Q: The target is an SCP domain-containing protein from Chitinophagaceae: MVNDYRKTKKLAPLQNNAAIEYQARRHSMDMGTHRIPFGHQGLSFRIKYIQEKVPGATIVGENVAFGNLSAKAVVSGWIKSTEHRKNMEGNFKYTGIGVTRNMQNQLYFTQIFAR

The starting antibody Fv, with heavy (H:) and light (L:) chains each numbered sequentially, is: VH: EVQLVESGGGLVQPGGSLRLSCAASGFTYDDSIDNWVRQAPGKGLEWVGEIRSFELGATTHYAESVKGRFTISRDDSKNSLYLQMNSLKTEDTAVYYCARMSLSKNSENGNWETTYPWGQGTTVTVSS VL: DIVMTQTPLSLSVTPGQPASISCKSSQSLTVGNIYTFLNWVLQKPGQSPQRLIYEASKRDSGVPDRFSGSGSGTDFTLKISRVEAEDVGVYYCMQDYRYITFGQGTKLEIK

Here is the predicted structure of the unmutated complex.
Amino acid sequence: MVNDYRKTKKLAPLQNNAAIEYQARRHSMDMGTHRIPFGHQGLSFRIKYIQEKVPGATIVGENVAFGNLSAKAVVSGWIKSTEHRKNMEGNFKYTGIGVTRNMQNQLYFTQIFAR
Amino acid sequence: EVQLVESGGGLVQPGGSLRLSCAASGFTYDDSIDNWVRQAPGKGLEWVGEIRSFELGATTHYAESVKGRFTISRDDSKNSLYLQMNSLKTEDTAVYYCARMSLSKNSENGNWETTYPWGQGTTVTVSS
Amino acid sequence: DIVMTQTPLSLSVTPGQPASISCKSSQSLTVGNIYTFLNWVLQKPGQSPQRLIYEASKRDSGVPDRFSGSGSGTDFTLKISRVEAEDVGVYYCMQDYRYITFGQGTKLEIK
């Protein structure tokens, strides 16, 4: 879905990366279980992990969302937000998304972008 | 509040071995990167190596000056960090500190912040 | 390795006067305009090091507001607006972008 948006802007598609997906899923689970607040806390750890596992990764971006939302609704909301949209349009090569449903039936989304 | 206490320092001859321990308390978040840092008498701070928590890959990295001689490990059941030092040289003489990068809630403003508490150090002397 | 270069290496200051310490890194420490991996650490006489500033400009808990950090990319500055006797010690800049490296240290003394 982010790649569909990037296609409409004539940007190169992002490649999925397993290490990035792992960190995105971990962060969604941490937010959903309330071990960490909703937001970007702990991003420095995720950056360091990605830099170790993804050769040449020097630029990182992160988008988060939560609620009873479809993936399409999340992407539409991110496009409407200046800061989130900058990540979706950014000069990145790799991405990973993590989605977790918590016990209150809320979905937590994290998408991480890396060059 | 996170507290770190080093132990195991002492006097050892060149070529000998010594194991340092760092006991940690007050941690509430899973992600951490633990470091050993040393300071030779009258000198500045020098990074020795790191170990990353399980969620960060459980990997270790070392300064070139100690690579192959020192090994860092951790025991999560004891909340402890270790530095095994082998083939010790006189230039390894230093105060050794442990420091842990972790995430914690700031009690003054309620924000979640990266913290970097340091222990008080343990002295290693490598001398004939 | 990322090289950290501090200036000056020694600084004598009259109490109540400002102090400024510069730190330059051999590589950018700012990642994605999001996070800057630059820290300032103080080692008071006879004590272990303690972090003062993280993310280039954020004060650690309990650090007086007379300490301020600034800079981005490769150039960073620590300022003390009004030096007090308790501020004596050695100040290190420290990068934690790729492992850890320290600057040479700046010894702050009272005149």

A: All structures and binding effects here are computed, not measured.

Q: The first variant combines H:T114->R, L:V31->L and L:Y97->F. H:T114 grazes target S44, L:V31 brushes I47, Q51 and T58 to V60, and L:Y97 hydrogen-bonds to Q51. Does binding go down?

A: Yes, it is predicted to go down, so the start remains the incumbent. No reliable pose emerges, and no single mutation can be blamed.

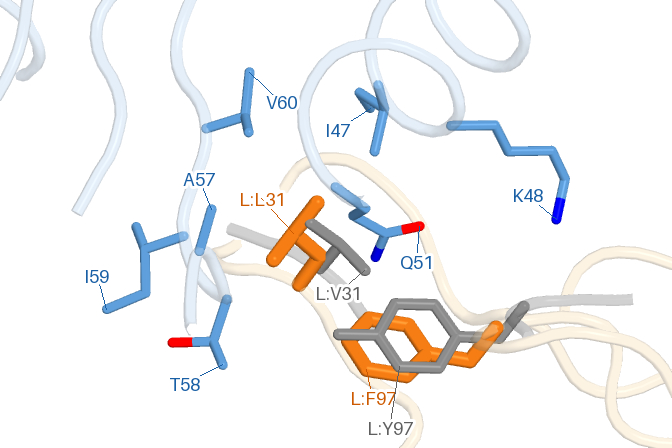
L:V31->L and L:Y97->F by target I47, Q51 and I59, with old side chains gray, new ones orange and target residues blue. Only one of the repeated predictions is pictured each time, with dashes for its possible hydrogen bonds; the description keeps to bonds found in a majority of the models.

Q: H:Y29 hydrogen-bonds to target D30 and rests against I36. After H:Y29->F, does the antibody bind more or less avidly?

A: Apparently neither; predicted binding is unchanged, and tyrosine stays. Phenylalanine lacks the bonding hydroxyl but leans on target R35, which may compensate.

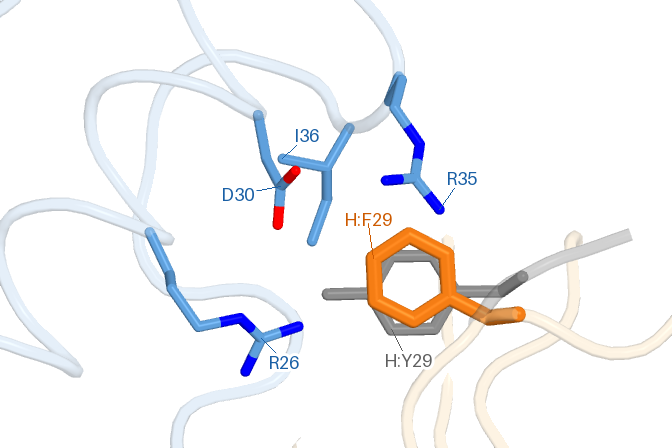
H:Y29->F by target D30, R35 and I36.

Q: H:L103 lies against target I36 and Q41. Would H:L103->Y raise or lower binding?

A: Neither, by prediction, so leucine stays. The ring also reaches target G42 and F45, but H:Y29 loses its bond to D30 and H:I33 leaves F45, perhaps an even trade.

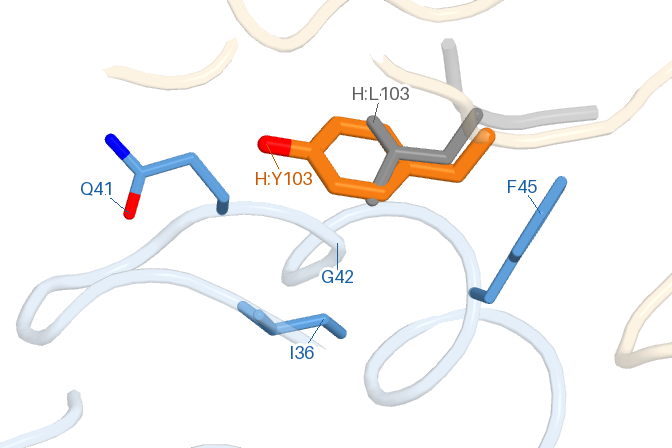
H:L103->Y by target I36, Q41, G42 and F45.

Q: In CDR-H2, H:L56 touches target F45. After H:L56->H, does binding go down?

A: Yes, modelled binding falls, and the mutation is dropped. There is no dependable pose, but polar histidine may suit the greasy phenyl ring less well than leucine.

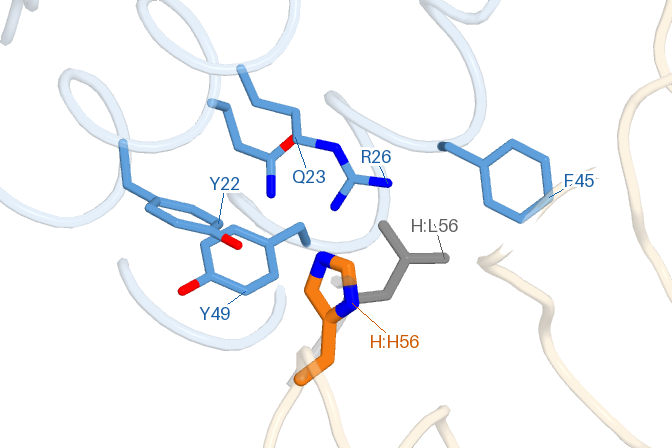
H:L56->H by target Y22, F45 and Y49.

Q: In CDR-L1, L:I34 only skims target L43, V60 and G61. Is binding more or less avid after L:I34->Q?

A: More avid, the prediction suggests, making this the incumbent. Glutamine fits against target L43, G61 and E62 and hydrogen-bonds to the E62 backbone. That bond, impossible for an isoleucine side chain, may help outweigh the loss of L:D96's salt bridge to target K48.

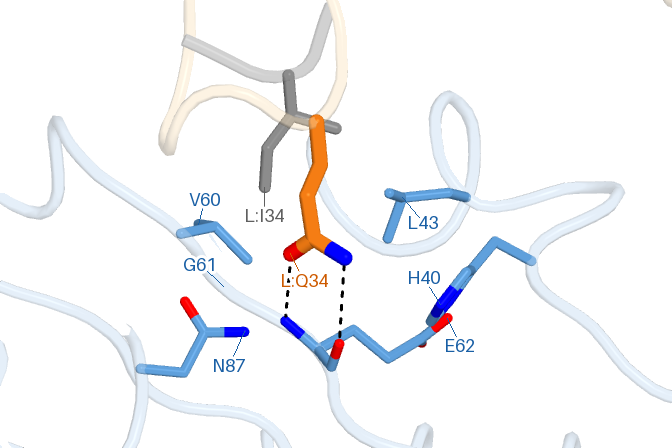
L:I34->Q by target L43, G61 and E62.

Q: H:T114 hardly reaches target S44. Relative to the incumbent, would H:T114->D raise or lower binding?

A: Neither; binding is expected to hold, and threonine stays. Aspartate finds no lasting partner, and small gains and losses elsewhere seem to cancel.

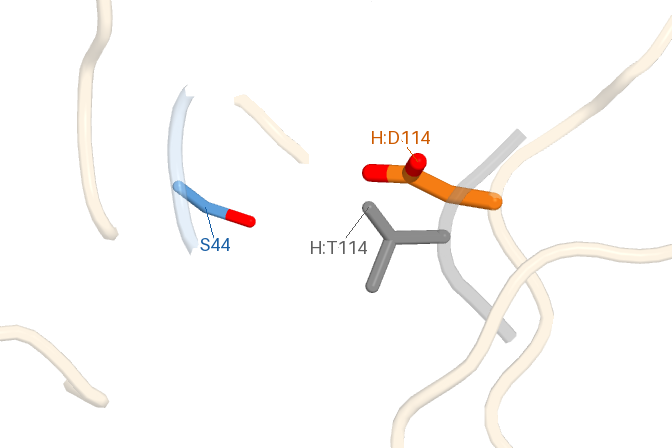
H:T114->D by target S44.

Q: H:S102 just brushes target F45. After H:S102->Y, does binding go down?

A: Yes, predicted binding drops steeply, so serine stays. No trustworthy pose shows why, though the ring may be too bulky here.

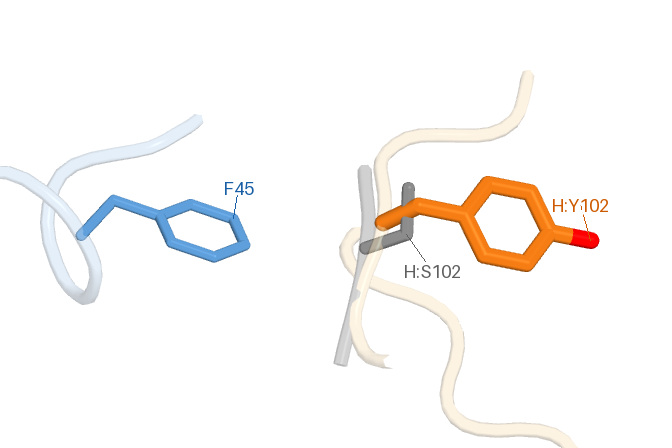
H:S102->Y by target F45, with the variant laid onto the earlier pose.

Q: In CDR-H3, H:W112 presses against target P37 and Q41. After H:W112->S, is binding more or less avid?

A: More avid, as computed, and this becomes the incumbent. Serine makes no stable contact itself, but H:S107 and the H:S104 backbone now hydrogen-bond to target Q41. Removing the large ring may let the loop settle around that glutamine.

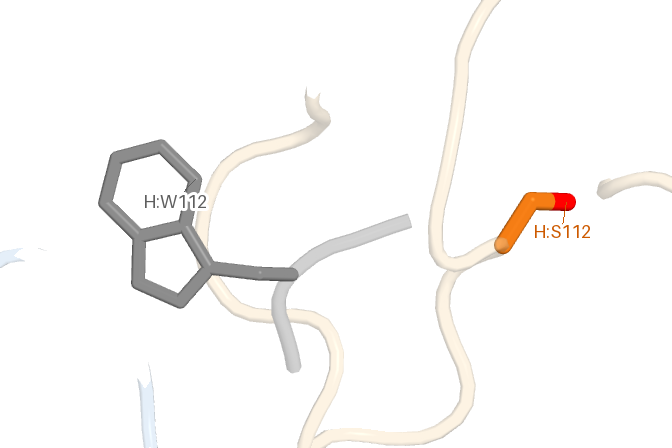
H:W112->S, with the old binder laid onto the new pose and no target residue close enough to draw.

Q: H:M101 and H:L103 now both touch target F45, while H:T114 has no regular partner. Would H:M101->E, H:L103->I and H:T114->D together raise or lower binding?

A: Raise it, by prediction, and all three carry forward. H:E101 keeps the contact with target F45, hydrogen-bonds to S44 and forms a salt bridge with K48. H:I103 meets Q41 and F45, while H:D114 only grazes Q41 and G42. The new charge pair is a plausible reason, but this variant cannot apportion credit.

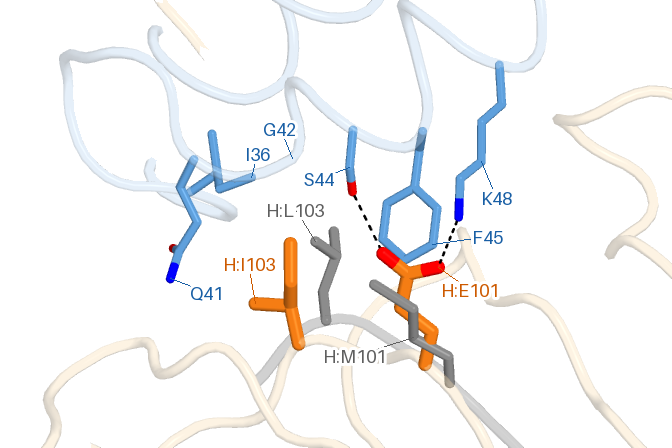
H:M101->E and H:L103->I by target Q41, S44, F45 and K48.

Q: Take H:E101->Y, H:D114->T and L:Q34->I. The heavy residues make the contacts just described, and L:Q34 now bonds to target N87 and the E62 backbone. Does binding go down?

A: Yes, it is predicted to fall, and the incumbent stands. Tyrosine retains target S44 and F45, threonine brushes F45, and isoleucine touches L43 and G61. Both salt bridges to K48 disappear, from H:E101 and L:D96, along with the glutamine's hydrogen bonds. Any of these losses could matter.

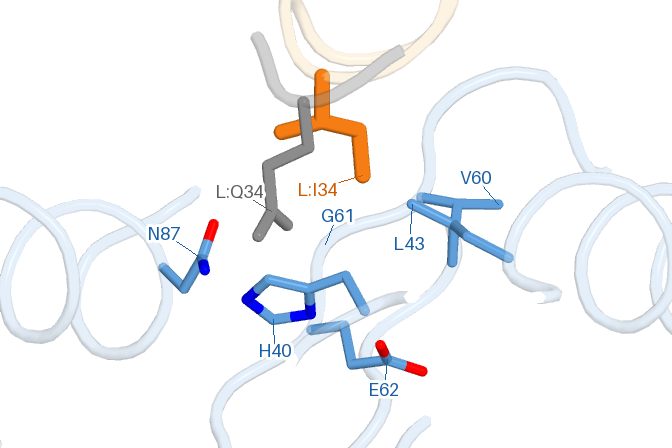
L:Q34->I by target L43, G61, E62 and N87.

Q: H:E101->W alone replaces the glutamate that engages target S44, F45 and K48. Is binding more or less avid?

A: Less avid, as modelled, so glutamate stays. Tryptophan lies against all three without the hydrogen bond or salt bridge, and L:D96 loses its bridge too. Bulk apparently cannot replace polar pairing here.

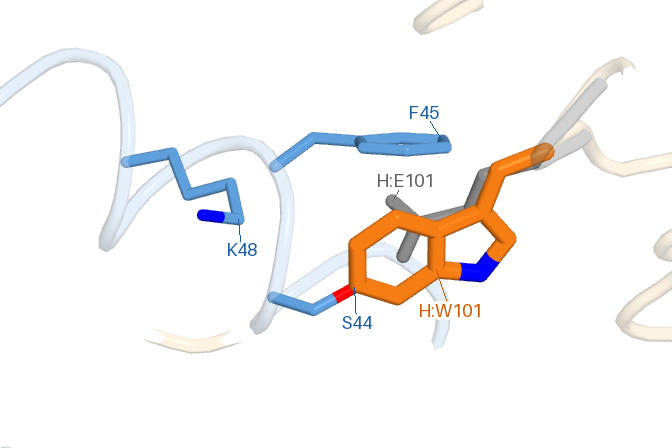
H:E101->W by target S44, F45 and K48.

Q: L:V31 nestles against target I47 and I59. Would L:V31->Y raise or lower binding?

A: Lower it sharply, the prediction says, and valine stays. No convincing pose results; this hydrophobic patch may lack room for a ring.

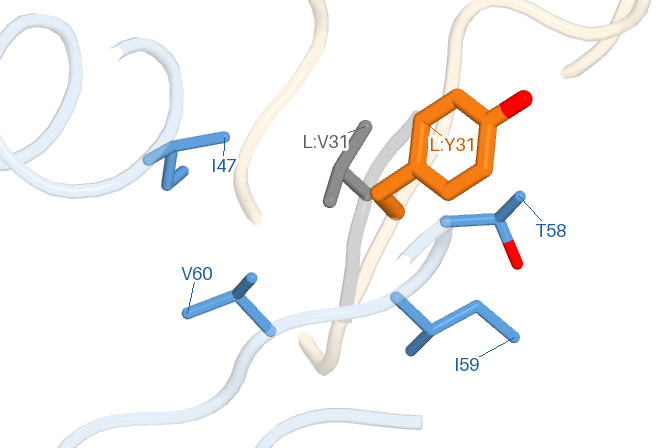
L:V31->Y by target I47 and I59, with the variant laid onto the earlier pose.

Q: H:S32 lightly touches target F45. After H:S32->V, does binding go down?

A: No, predicted binding stays level, and serine remains. Valine also just skims F45, probably too lightly for its hydrophobicity to help.

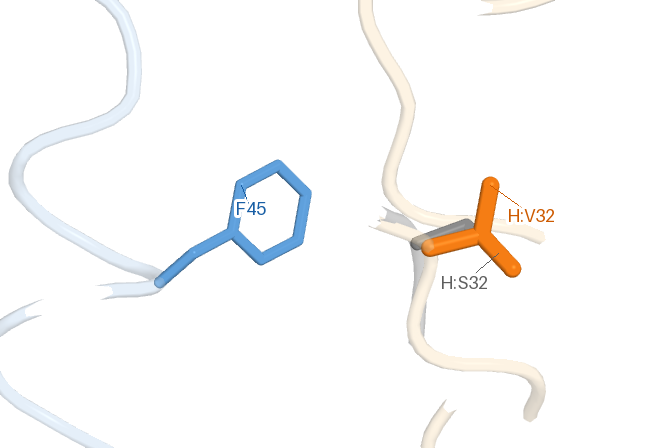
H:S32->V by target F45.

Q: H:I103 contacts target Q41 and F45, L:V31 contacts I47 and I59, and L:Q34 bonds to E62 and N87. After H:I103->S, L:V31->Q and L:Q34->F, is binding more or less avid?

A: Far less avid, by prediction, so none is kept. Serine retains only target F45, glutamine trades hydrophobic packing for a bond to the T58 backbone, and phenylalanine touches only G61. H:Y29 also loses D30 and I36, although H:K105 gains a salt bridge to target D30. The damage may be shared among the mutations.

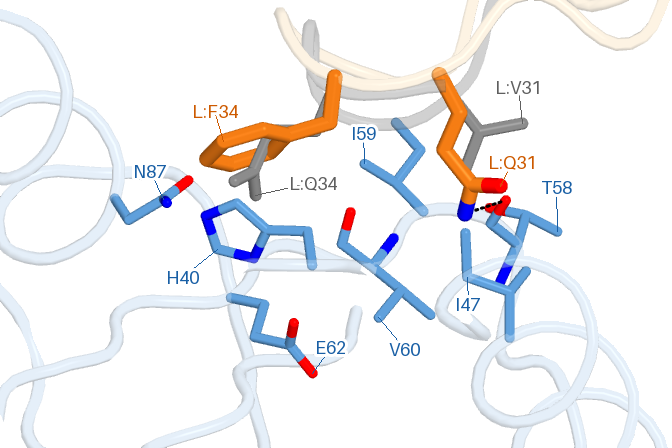
L:Q34->F and L:V31->Q by target I47, T58, I59, E62 and N87.

Q: H:E101 pairs with target K48 and also meets S44 and F45. Would H:E101->R raise or lower binding?

A: It is expected to lower it greatly, and the incumbent holds. The antibody adopts a different pose, with arginine merely grazing target Q41. Repulsion from the positive K48 is a likely cause.

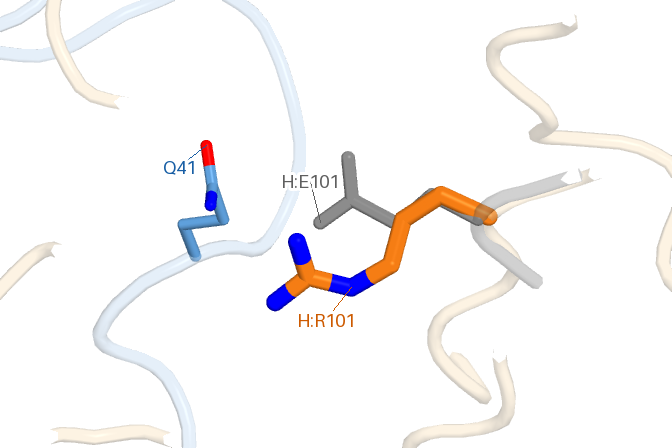
H:E101->R by target Q41, with the old binder laid onto the new pose.

Q: H:D31 forms a salt bridge with target R26 and touches F45. After H:D31->I, does binding go down?

A: No, computed binding stays level, and aspartate remains. Isoleucine rests against both residues, while neighbouring H:D30 takes over the bridge to R26, probably covering the loss.

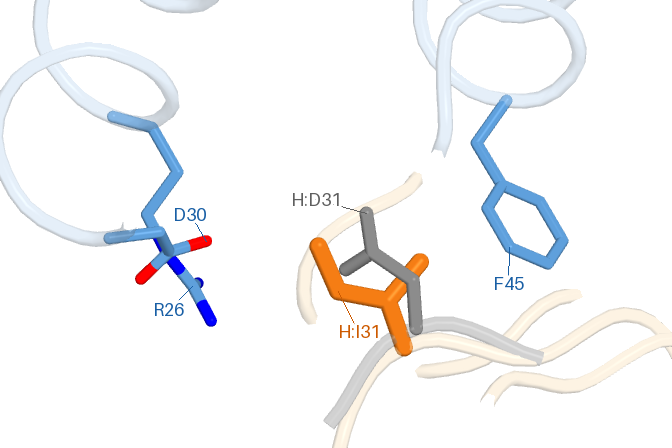
H:D31->I by target R26, D30 and F45.

Q: L:N33 has no consistent target contact. After L:N33->Y, is binding more or less avid?

A: Apparently neither; predicted binding is about the same, so asparagine stays. Tyrosine reaches target K86 and F92, but L:V31 leaves I47 and L:Q34 leaves G61, which may offset the gain.

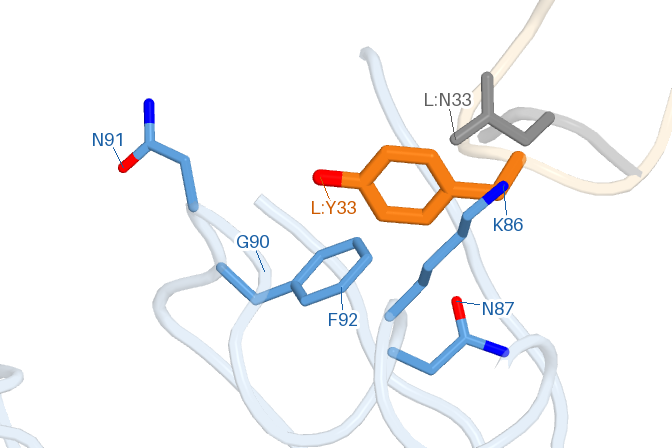
L:N33->Y by target K86 and F92.

Q: Which design comes out best overall?

A: The one carrying H:M101->E, H:L103->I, H:W112->S, H:T114->D and L:I34->Q. It is predicted to bind far better than the start, with moderate confidence in its interface: VH: EVQLVESGGGLVQPGGSLRLSCAASGFTYDDSIDNWVRQAPGKGLEWVGEIRSFELGATTHYAESVKGRFTISRDDSKNSLYLQMNSLKTEDTAVYYCARESISKNSENGNSEDTYPWGQGTTVTVSS VL: DIVMTQTPLSLSVTPGQPASISCKSSQSLTVGNQYTFLNWVLQKPGQSPQRLIYEASKRDSGVPDRFSGSGSGTDFTLKISRVEAEDVGVYYCMQDYRYITFGQGTKLEIK

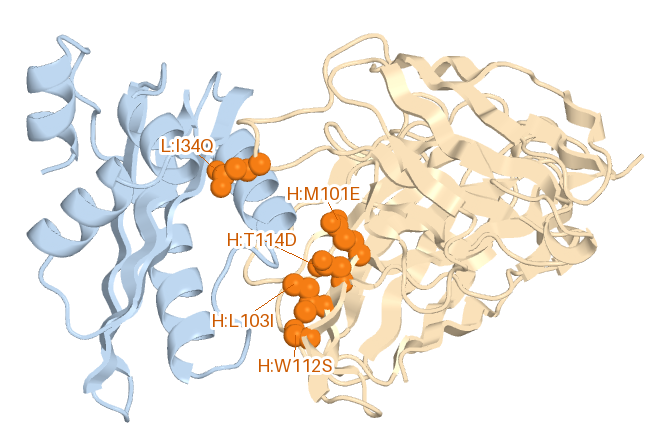
The final complex, with the target pale blue, the binder pale orange and side chains that differ from the start as orange spheres.

Q: What does this target want from a binder?

A: The predictions favor complementing the target helix that carries S44, F45 and K48. Acidic H:E101 and L:D96 pair with K48, hydrophobic H:I33, H:L56 and H:I103 surround F45, and aromatic L:Y35 and L:F37 cover S44 and I47. Further along, H:R52, H:T59 and H:H61 give target E52 polar partners, though no variant tests them.

Around that core, they favor compact valine at L:31 against target I47 and I59, glutamine at L:34 for hydrogen bonds to E62 and N87, and serine over tryptophan at H:112, near Q41. H:29 and H:31 tolerate the hydrophobic replacements tried. The predictions argue against arginine or tryptophan at H:101, histidine at H:56, and tyrosine at H:102 or L:31.